Mutating a nanobody against an XkdN-like protein

The target was an XkdN-like protein, or possibly one domain of it: MSNIIDKLMEKDLDTLKEASKKDLEITRLSEVFNEPFTVTVKEISYKRIADLRMLATEDGIADESQFLQFVVTDGIVSPDFGAKELLQKFQVPSKQALFTKLFKAGELELIAREVLALSGYGDKAIKKAINEVKN

The starting binder was a nanobody of 119 residues: EVQLVESGGGVVQPGGSLRLSCAASGFTVSSFKMYWYRQAAGIERELIASISSRGTIKYVDSVKGRFTISRDNSENTMYLQMNSLRAEDTGLYYCAAMNTDPEEFAEYWGQGTLVTVSS

Backbone model:
Amino acid sequence: MSNIIDKLMEKDLDTLKEASKKDLEITRLSEVFNEPFTVTVKEISYKRIADLRMLATEDGIADESQFLQFVVTDGIVSPDFGAKELLQKFQVPSKQALFTKLFKAGELELIAREVLALSGYGDKAIKKAINEVKN
Amino acid sequence: EVQLVESGGGVVQPGGSLRLSCAASGFTVSSFKMYWYRQAAGIERELIASISSRGTIKYVDSVKGRFTISRDNSENTMYLQMNSLRAEDTGLYYCAAMNTDPEEFAEYWGQGTLVTVSS
Repeated sequence: MSNIIDKLMEKDLDTLKEASKKDLEITRLSEVFNEPFTVTVKEISYKRIADLRMLATEDGIADESQFLQFVVTDGIVSPDFGAKELLQKFQVPSKQALFTKLFKAGELELIAREVLALSGYGDKAIKKAINEVKN
Repeated sequence: EVQLVESGGGVVQPGGSLRLSCAASGFTVSSFKMYWYRQAAGIERELIASISSRGTIKYVDSVKGRFTISRDNSENTMYLQMNSLRAEDTGLYYCAAMNTDPEEFAEYWGQGTLVTVSS
């Protein structure tokens, strides 16, 4: 019934593309601390994802592990893993390096997948419109 | 301590040229990946050129053929030669360097140098 153009005229662009966030619990660390260990992740823009893929490519060869590390790094907004005290304790130069010590490889991949899903790379982001099959 | 200091920004006419410098300390420019980013007002920062530790160079299409990235190991400096400048090239230009060792991963940024292309 409603014209799609009329609906678009009703909404601000910022409202249409407002960044998504969600909380993820890292169950292994929850058991270590005997309380929920939760990180908050956000979506990453299309342009930023393209930049991260370019950064994760060396001589035409994509480094998927490095790309996922970038995705986790940009995606996690809380808590502040860049805090000076944490970096000193773990003797790392950055939160990016801290993540490789703090999380298991599979946890990093799962966090990255959640960030990518929030960013529209999930299987359910688009579905085909069903056309009637003839003959 | 790793530091990156950009210089060479300024005001230039359309069609003009500028050469930006990124002086590095605390690491050797040939040992890290190095990049130029730019940011125009109200726009998300964009990667425009990179040079890998092995010397592989990449550009985004909007600057290809007009900009040239290079480095001088004896001066420990990366450069961006910008020719045929356009109004849309106006912005704050940052250099960045990245240690890609997973155990030592870190990205370092300069403070930026302003390029204004106007008549």

The site combined helical target residues, including K47, D51, M54, L55, Q69, F70 and Q96, with loops at T57 to D59 and V92 to S94. It offered hydrophobic surface at M54, L55 and F70, and an acidic edge at E58 and D59. At the start, the nanobody's second binding loop (CDR2) met that edge, CDR1 lay against target L55, and CDR3 reached target F70 and P93. Residues are numbered sequentially along each chain, not by an antibody scheme. All structures and binding outcomes here were computed, not measured.

Each mutant was made from the running best, initially the starting nanobody. With E107I in place, the target was predicted to be engaged less well. Binder E107, in CDR3, had no steady contact with the target, and the mutant could not be placed reliably, so the contacts do not explain the loss.

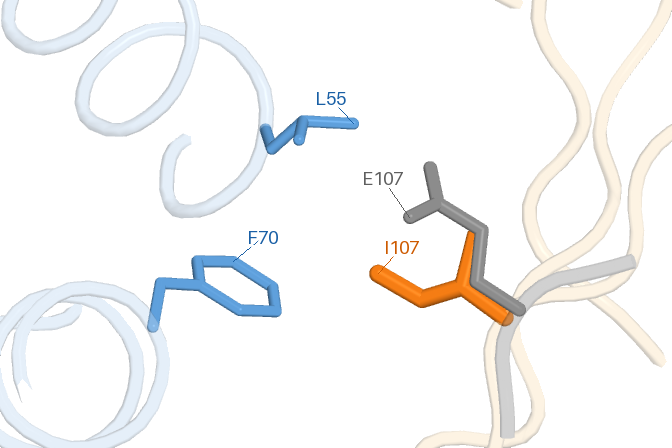
E107I near target L55 and F70, with the old side chain in gray, the new one in orange and target residues in blue. In every panel, a dashed line is a polar contact in that particular model; the text counts only contacts that most of the models share.

Mutant S52K/K58Y/T100N had lower predicted affinity than the running best. Binder S52 had hydrogen-bonded to target E58, binder K58 had rested against target M54, and binder T100 had grazed target Q66. The mutant gave no dependable model of the complex. Disturbing the two CDR2 contacts is a plausible cause, but the three mutations cannot be judged separately.

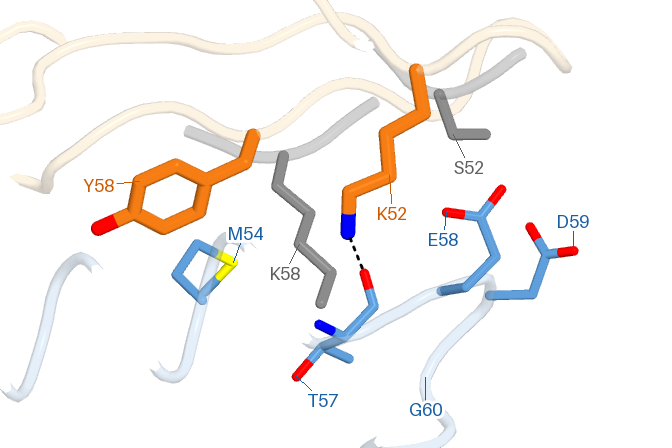
S52K and K58Y with target M54 and T57 to G60.

S53G/E104L/E107W in the binder was expected to lower affinity. Of the original residues, only E104 touched the target, lightly, at P93 and A97, and the new binding geometry was uncertain. Glycine can loosen a loop, and hydrophobic side chains gain little unless buried, but no specific contact accounts for this result.

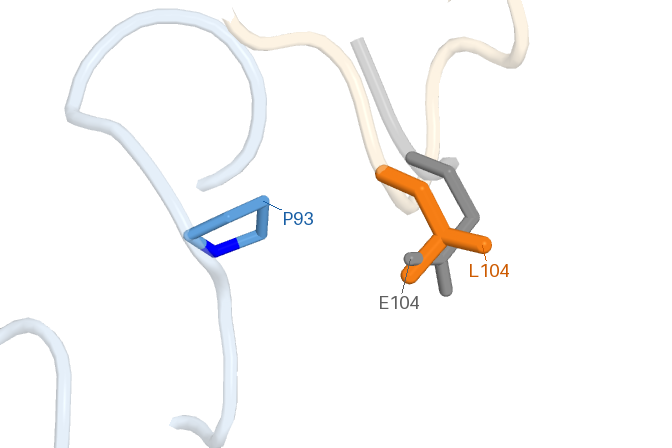
E104L beside target P93.

Relative to the running best, T56S was predicted to bind better, and it was carried forward. The threonine in CDR2 had lain against target D59 and hydrogen-bonded to it. Serine kept a hydrogen bond to D59 and added one to its backbone, perhaps because removing threonine's methyl branch allowed a better approach to the loop. Elsewhere, binder S52 settled against target E58 and binder V60 against target M54, while binder K33 lost its salt bridge to target E58.

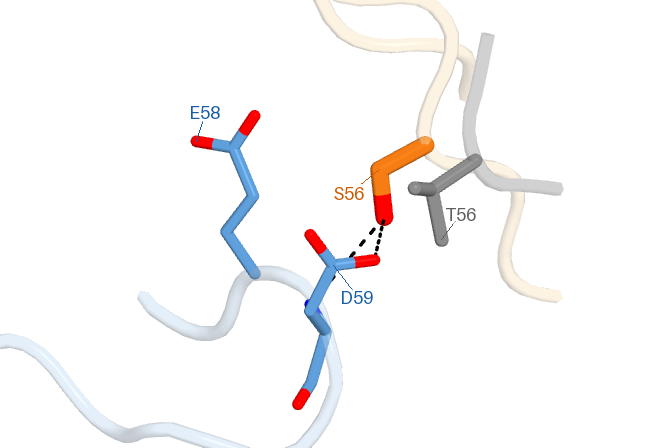
T56S with target E58 and D59.

With K33R/M98L/F105M in place, the modelled engagement was about as good as that of the running best, which was retained. Binder R33 kept the lysine's hydrogen bond to the backbone of target L55 and restored the salt bridge to target E58. In CDR3, L98 met target F70 as methionine had. Binder M105 preserved the phenylalanine's contacts with target F70, Q96 and S94, and also reached Q69. The added contacts brought no clear net benefit.

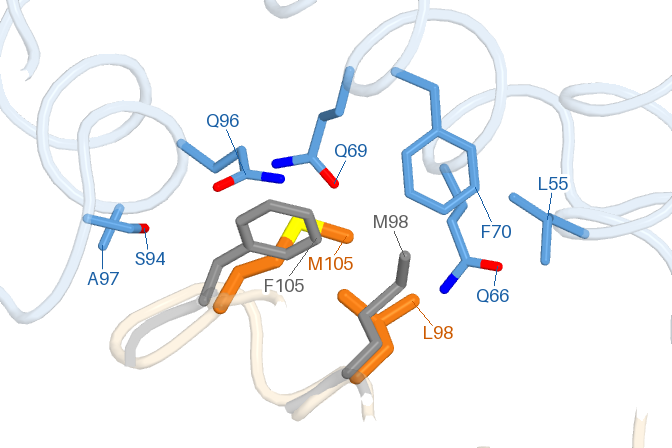
F105M and M98L among target residues including L55, Q69, F70 and Q96.

Mutant P102T had lower computed affinity than the running best. The backbone of binder P102 had hydrogen-bonded to target T100, and the threonine version could not be positioned with confidence. Because proline restricts backbone rotation, it may have held CDR3 in a shape suited to the site.

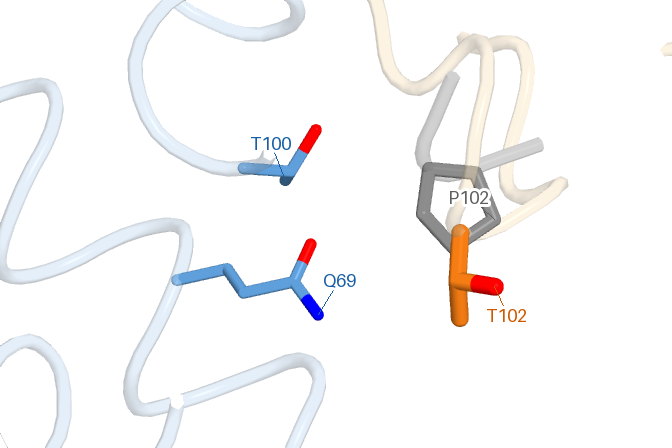
P102T near target Q69 and T100.

Y59L/T100V in the binder was expected to weaken binding. Binder Y59 had only brushed target M54, as binder T100 had target Q66, and the mutant's placement was unresolved. Such marginal contacts explain little, although either residue might have supported the shape of its own loop.

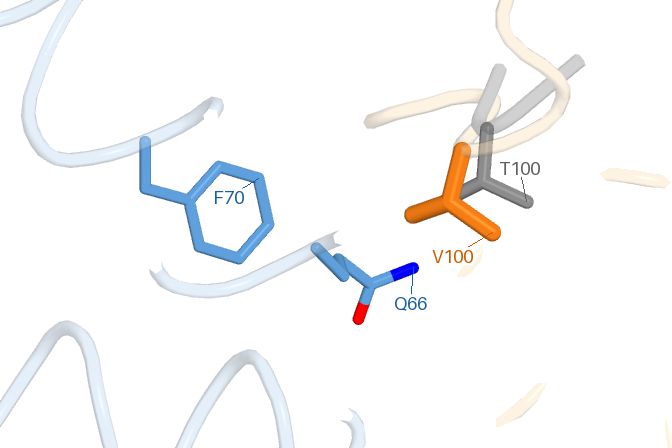
Binder mutation T100V with target Q66 and F70.

Relative to the running best, M98L/F105M/A106G was predicted to bind about the same, and it was not kept. Binder L98 stayed against target F70. Binder M105 retained the old contacts, reached target Q69 and formed a backbone-to-backbone hydrogen bond with target A97. Glycine at binder position 106 gave up alanine's contact with target P93 and only skimmed S94 and Q96. At target E58, binder K33 regained its salt bridge while binder S52 lost its packing. These gains and losses may have cancelled.

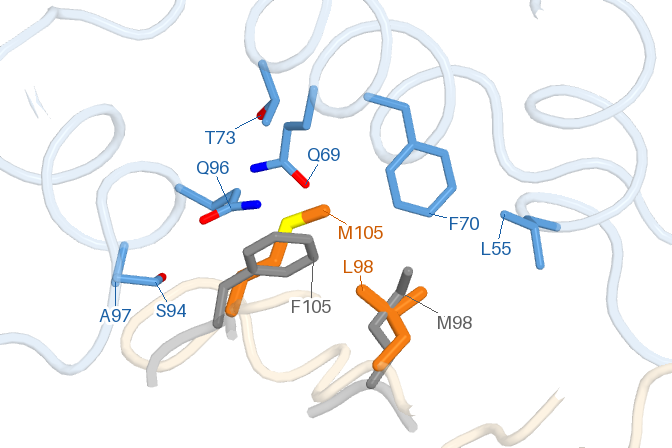
F105M and M98L with nearby target residues including Q69, F70, S94 and A97.

With K58Q/F105M in place, the target was predicted to be engaged far better, and both mutations joined T56S in the running best. Binder K58 had simply leaned on target M54. Glutamine kept that contact and hydrogen-bonded to the backbones of target M54 and T57. Its amide can both donate and accept hydrogen bonds, which suits exposed backbone. The flexible binder M105 again added target Q69 to the contacts with F70, Q96 and S94. Since F105M had appeared in two mutants without a net gain, K58Q is a tempting explanation, but neither mutation was tested alone and the credit belongs to the pair.

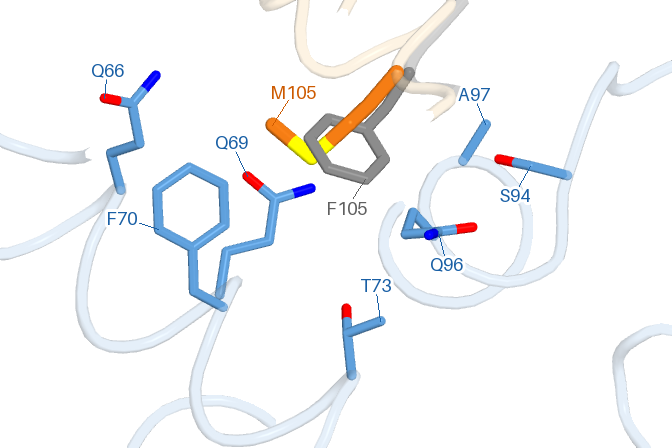
F105M surrounded by target residues including Q69, F70, S94 and Q96.

Mutant R54K/A106V had a predicted affinity similar to that of the running best and was set aside. Arginine and lysine at binder position 54 both made only glancing contact with target E58. Binder V106 extended alanine's contact with target P93 to S94. However, binder S52 no longer nestled against target E58, and binder P102 lost its backbone hydrogen bond to target T100, possibly offsetting the extra contact.

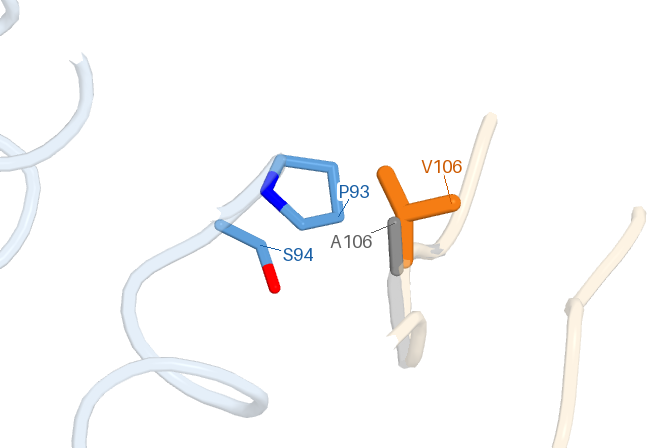
A106V beside target P93 and S94.

M98L in the binder was expected to leave affinity intact, and the running best kept its methionine. Leucine maintained the contact with target F70 and also reached target L55. Tested alone, this swap suggested that either medium-sized hydrophobic side chain could serve this nonpolar patch.

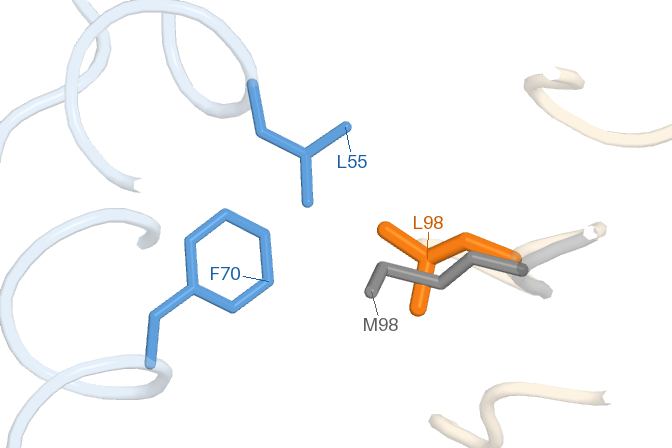
M98L with target L55 and F70.

Relative to the running best, Y35L/S50V/E104Q was predicted to bind better, and all three mutations were carried forward. Their own contacts hardly changed. Binder L35 lay against target L55 as tyrosine had, binder V50 remained at the fringe of target M54, and binder Q104 still only grazed target P93 and A97. Elsewhere, binder M98 gained contact with target L55, and binder S56 ceased to rest against target E58. A better hydrophobic fit around target M54 and L55 is one possible reading, but no single mutation can be credited.

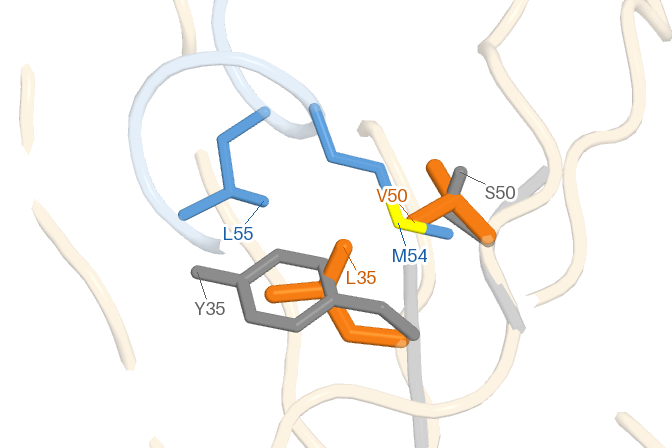
Y35L and S50V with target M54 and L55.

With Q58T/M98G in place, the modelled engagement was far worse than that of the running best. Binder Q58 had bonded to the backbones of target M54 and T57, and binder M98 had covered target L55 and F70. No reliable arrangement emerged for the mutant. Threonine was probably too short to replace the glutamine's bonds, and glycine has no side chain to fill the methionine's space, so either or both could have been responsible.

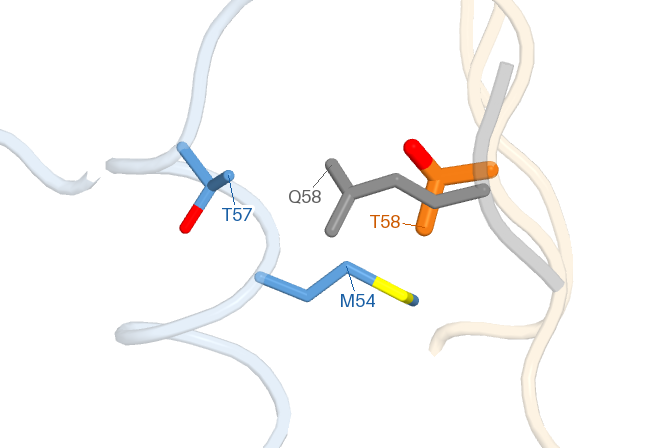
Q58T near target M54 and T57.

Mutant S52K/Q58M had lower predicted affinity than the running best. Binder K52 exchanged serine's contacts with target E58 for a hydrogen bond to the backbone of target T57. Binder M58 still touched target M54 but lacked the amide's hydrogen bonds. Binder S56 also lost its bond to the backbone of target D59, and binder M98 lost contact with target L55. New links from binder K33 to target E58 and Q66 apparently did not compensate. Notably, the added lysine formed no salt bridge, despite sitting beside an acidic loop.

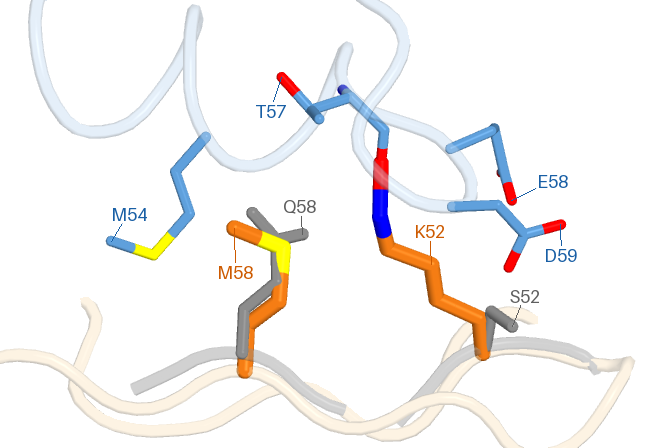
S52K and Q58M with target M54, T57, E58 and D59.

S56H in the binder was expected to leave affinity about unchanged, so serine stayed. Histidine replaced the hydrogen bonds to target D59 with one to target E58 and lay against both residues. Small size was therefore apparently not essential here. Serine and histidine both offer hydrogen bonding without threonine's branch next to the backbone, which may be what suited this loop.

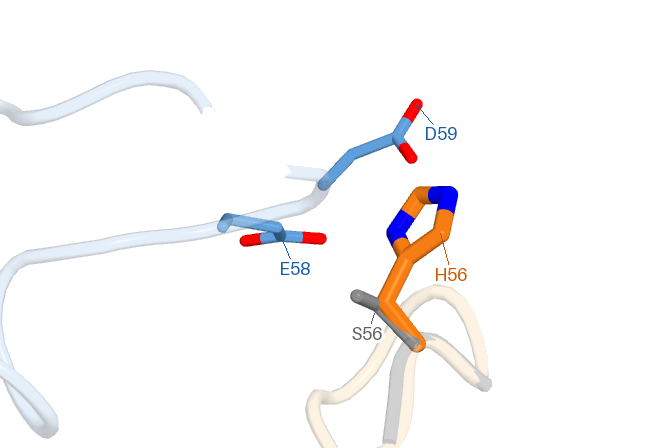
S56H beside target E58 and D59.

The best design overall carried Y35L/S50V/T56S/K58Q/E104Q/F105M and was predicted to bind far better than the start, with a confidently modelled interface. Its sequence was: EVQLVESGGGVVQPGGSLRLSCAASGFTVSSFKMLWYRQAAGIERELIAVISSRGSIQYVDSVKGRFTISRDNSENTMYLQMNSLRAEDTGLYYCAAMNTDPEQMAEYWGQGTLVTVSS

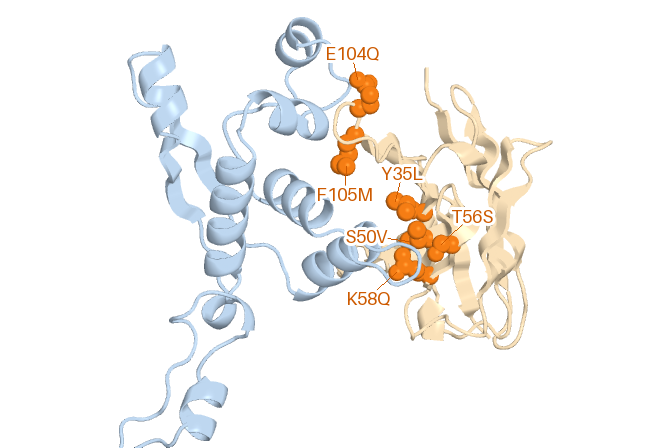
The whole final complex, with the target in pale blue, the binder in pale orange and the side chains that differ from the start as orange spheres.

For this target, the predictions favored hydrophobic cover over M54, L55 and F70, supplied by binder L35, L47, V60, M98 and M105, with leucine serving equally well at position 98. Beside that patch they favored neutral hydrogen-bonding side chains in CDR2: serine at 52 for target E58, serine or histidine at 56 for the acidic loop, and glutamine at 58 for the backbones of target M54 and T57. The best design also kept binder K33 bonded to the backbone of target L55, binder A106 against target P93, and framework residues E44, E46 and L47 paired with target S45, K47 and D51, respectively.

The predictions disfavored threonine in place of binder P102 and isoleucine at 107. They also disfavored combinations that put lysine at binder position 52, replaced Q58 with threonine or methionine, or removed the side chain at 98. An added salt bridge or extra contact did not reliably raise predicted affinity. The favored binder combined hydrogen bonds to the target's backbone with well-fitted hydrophobic contacts next to them.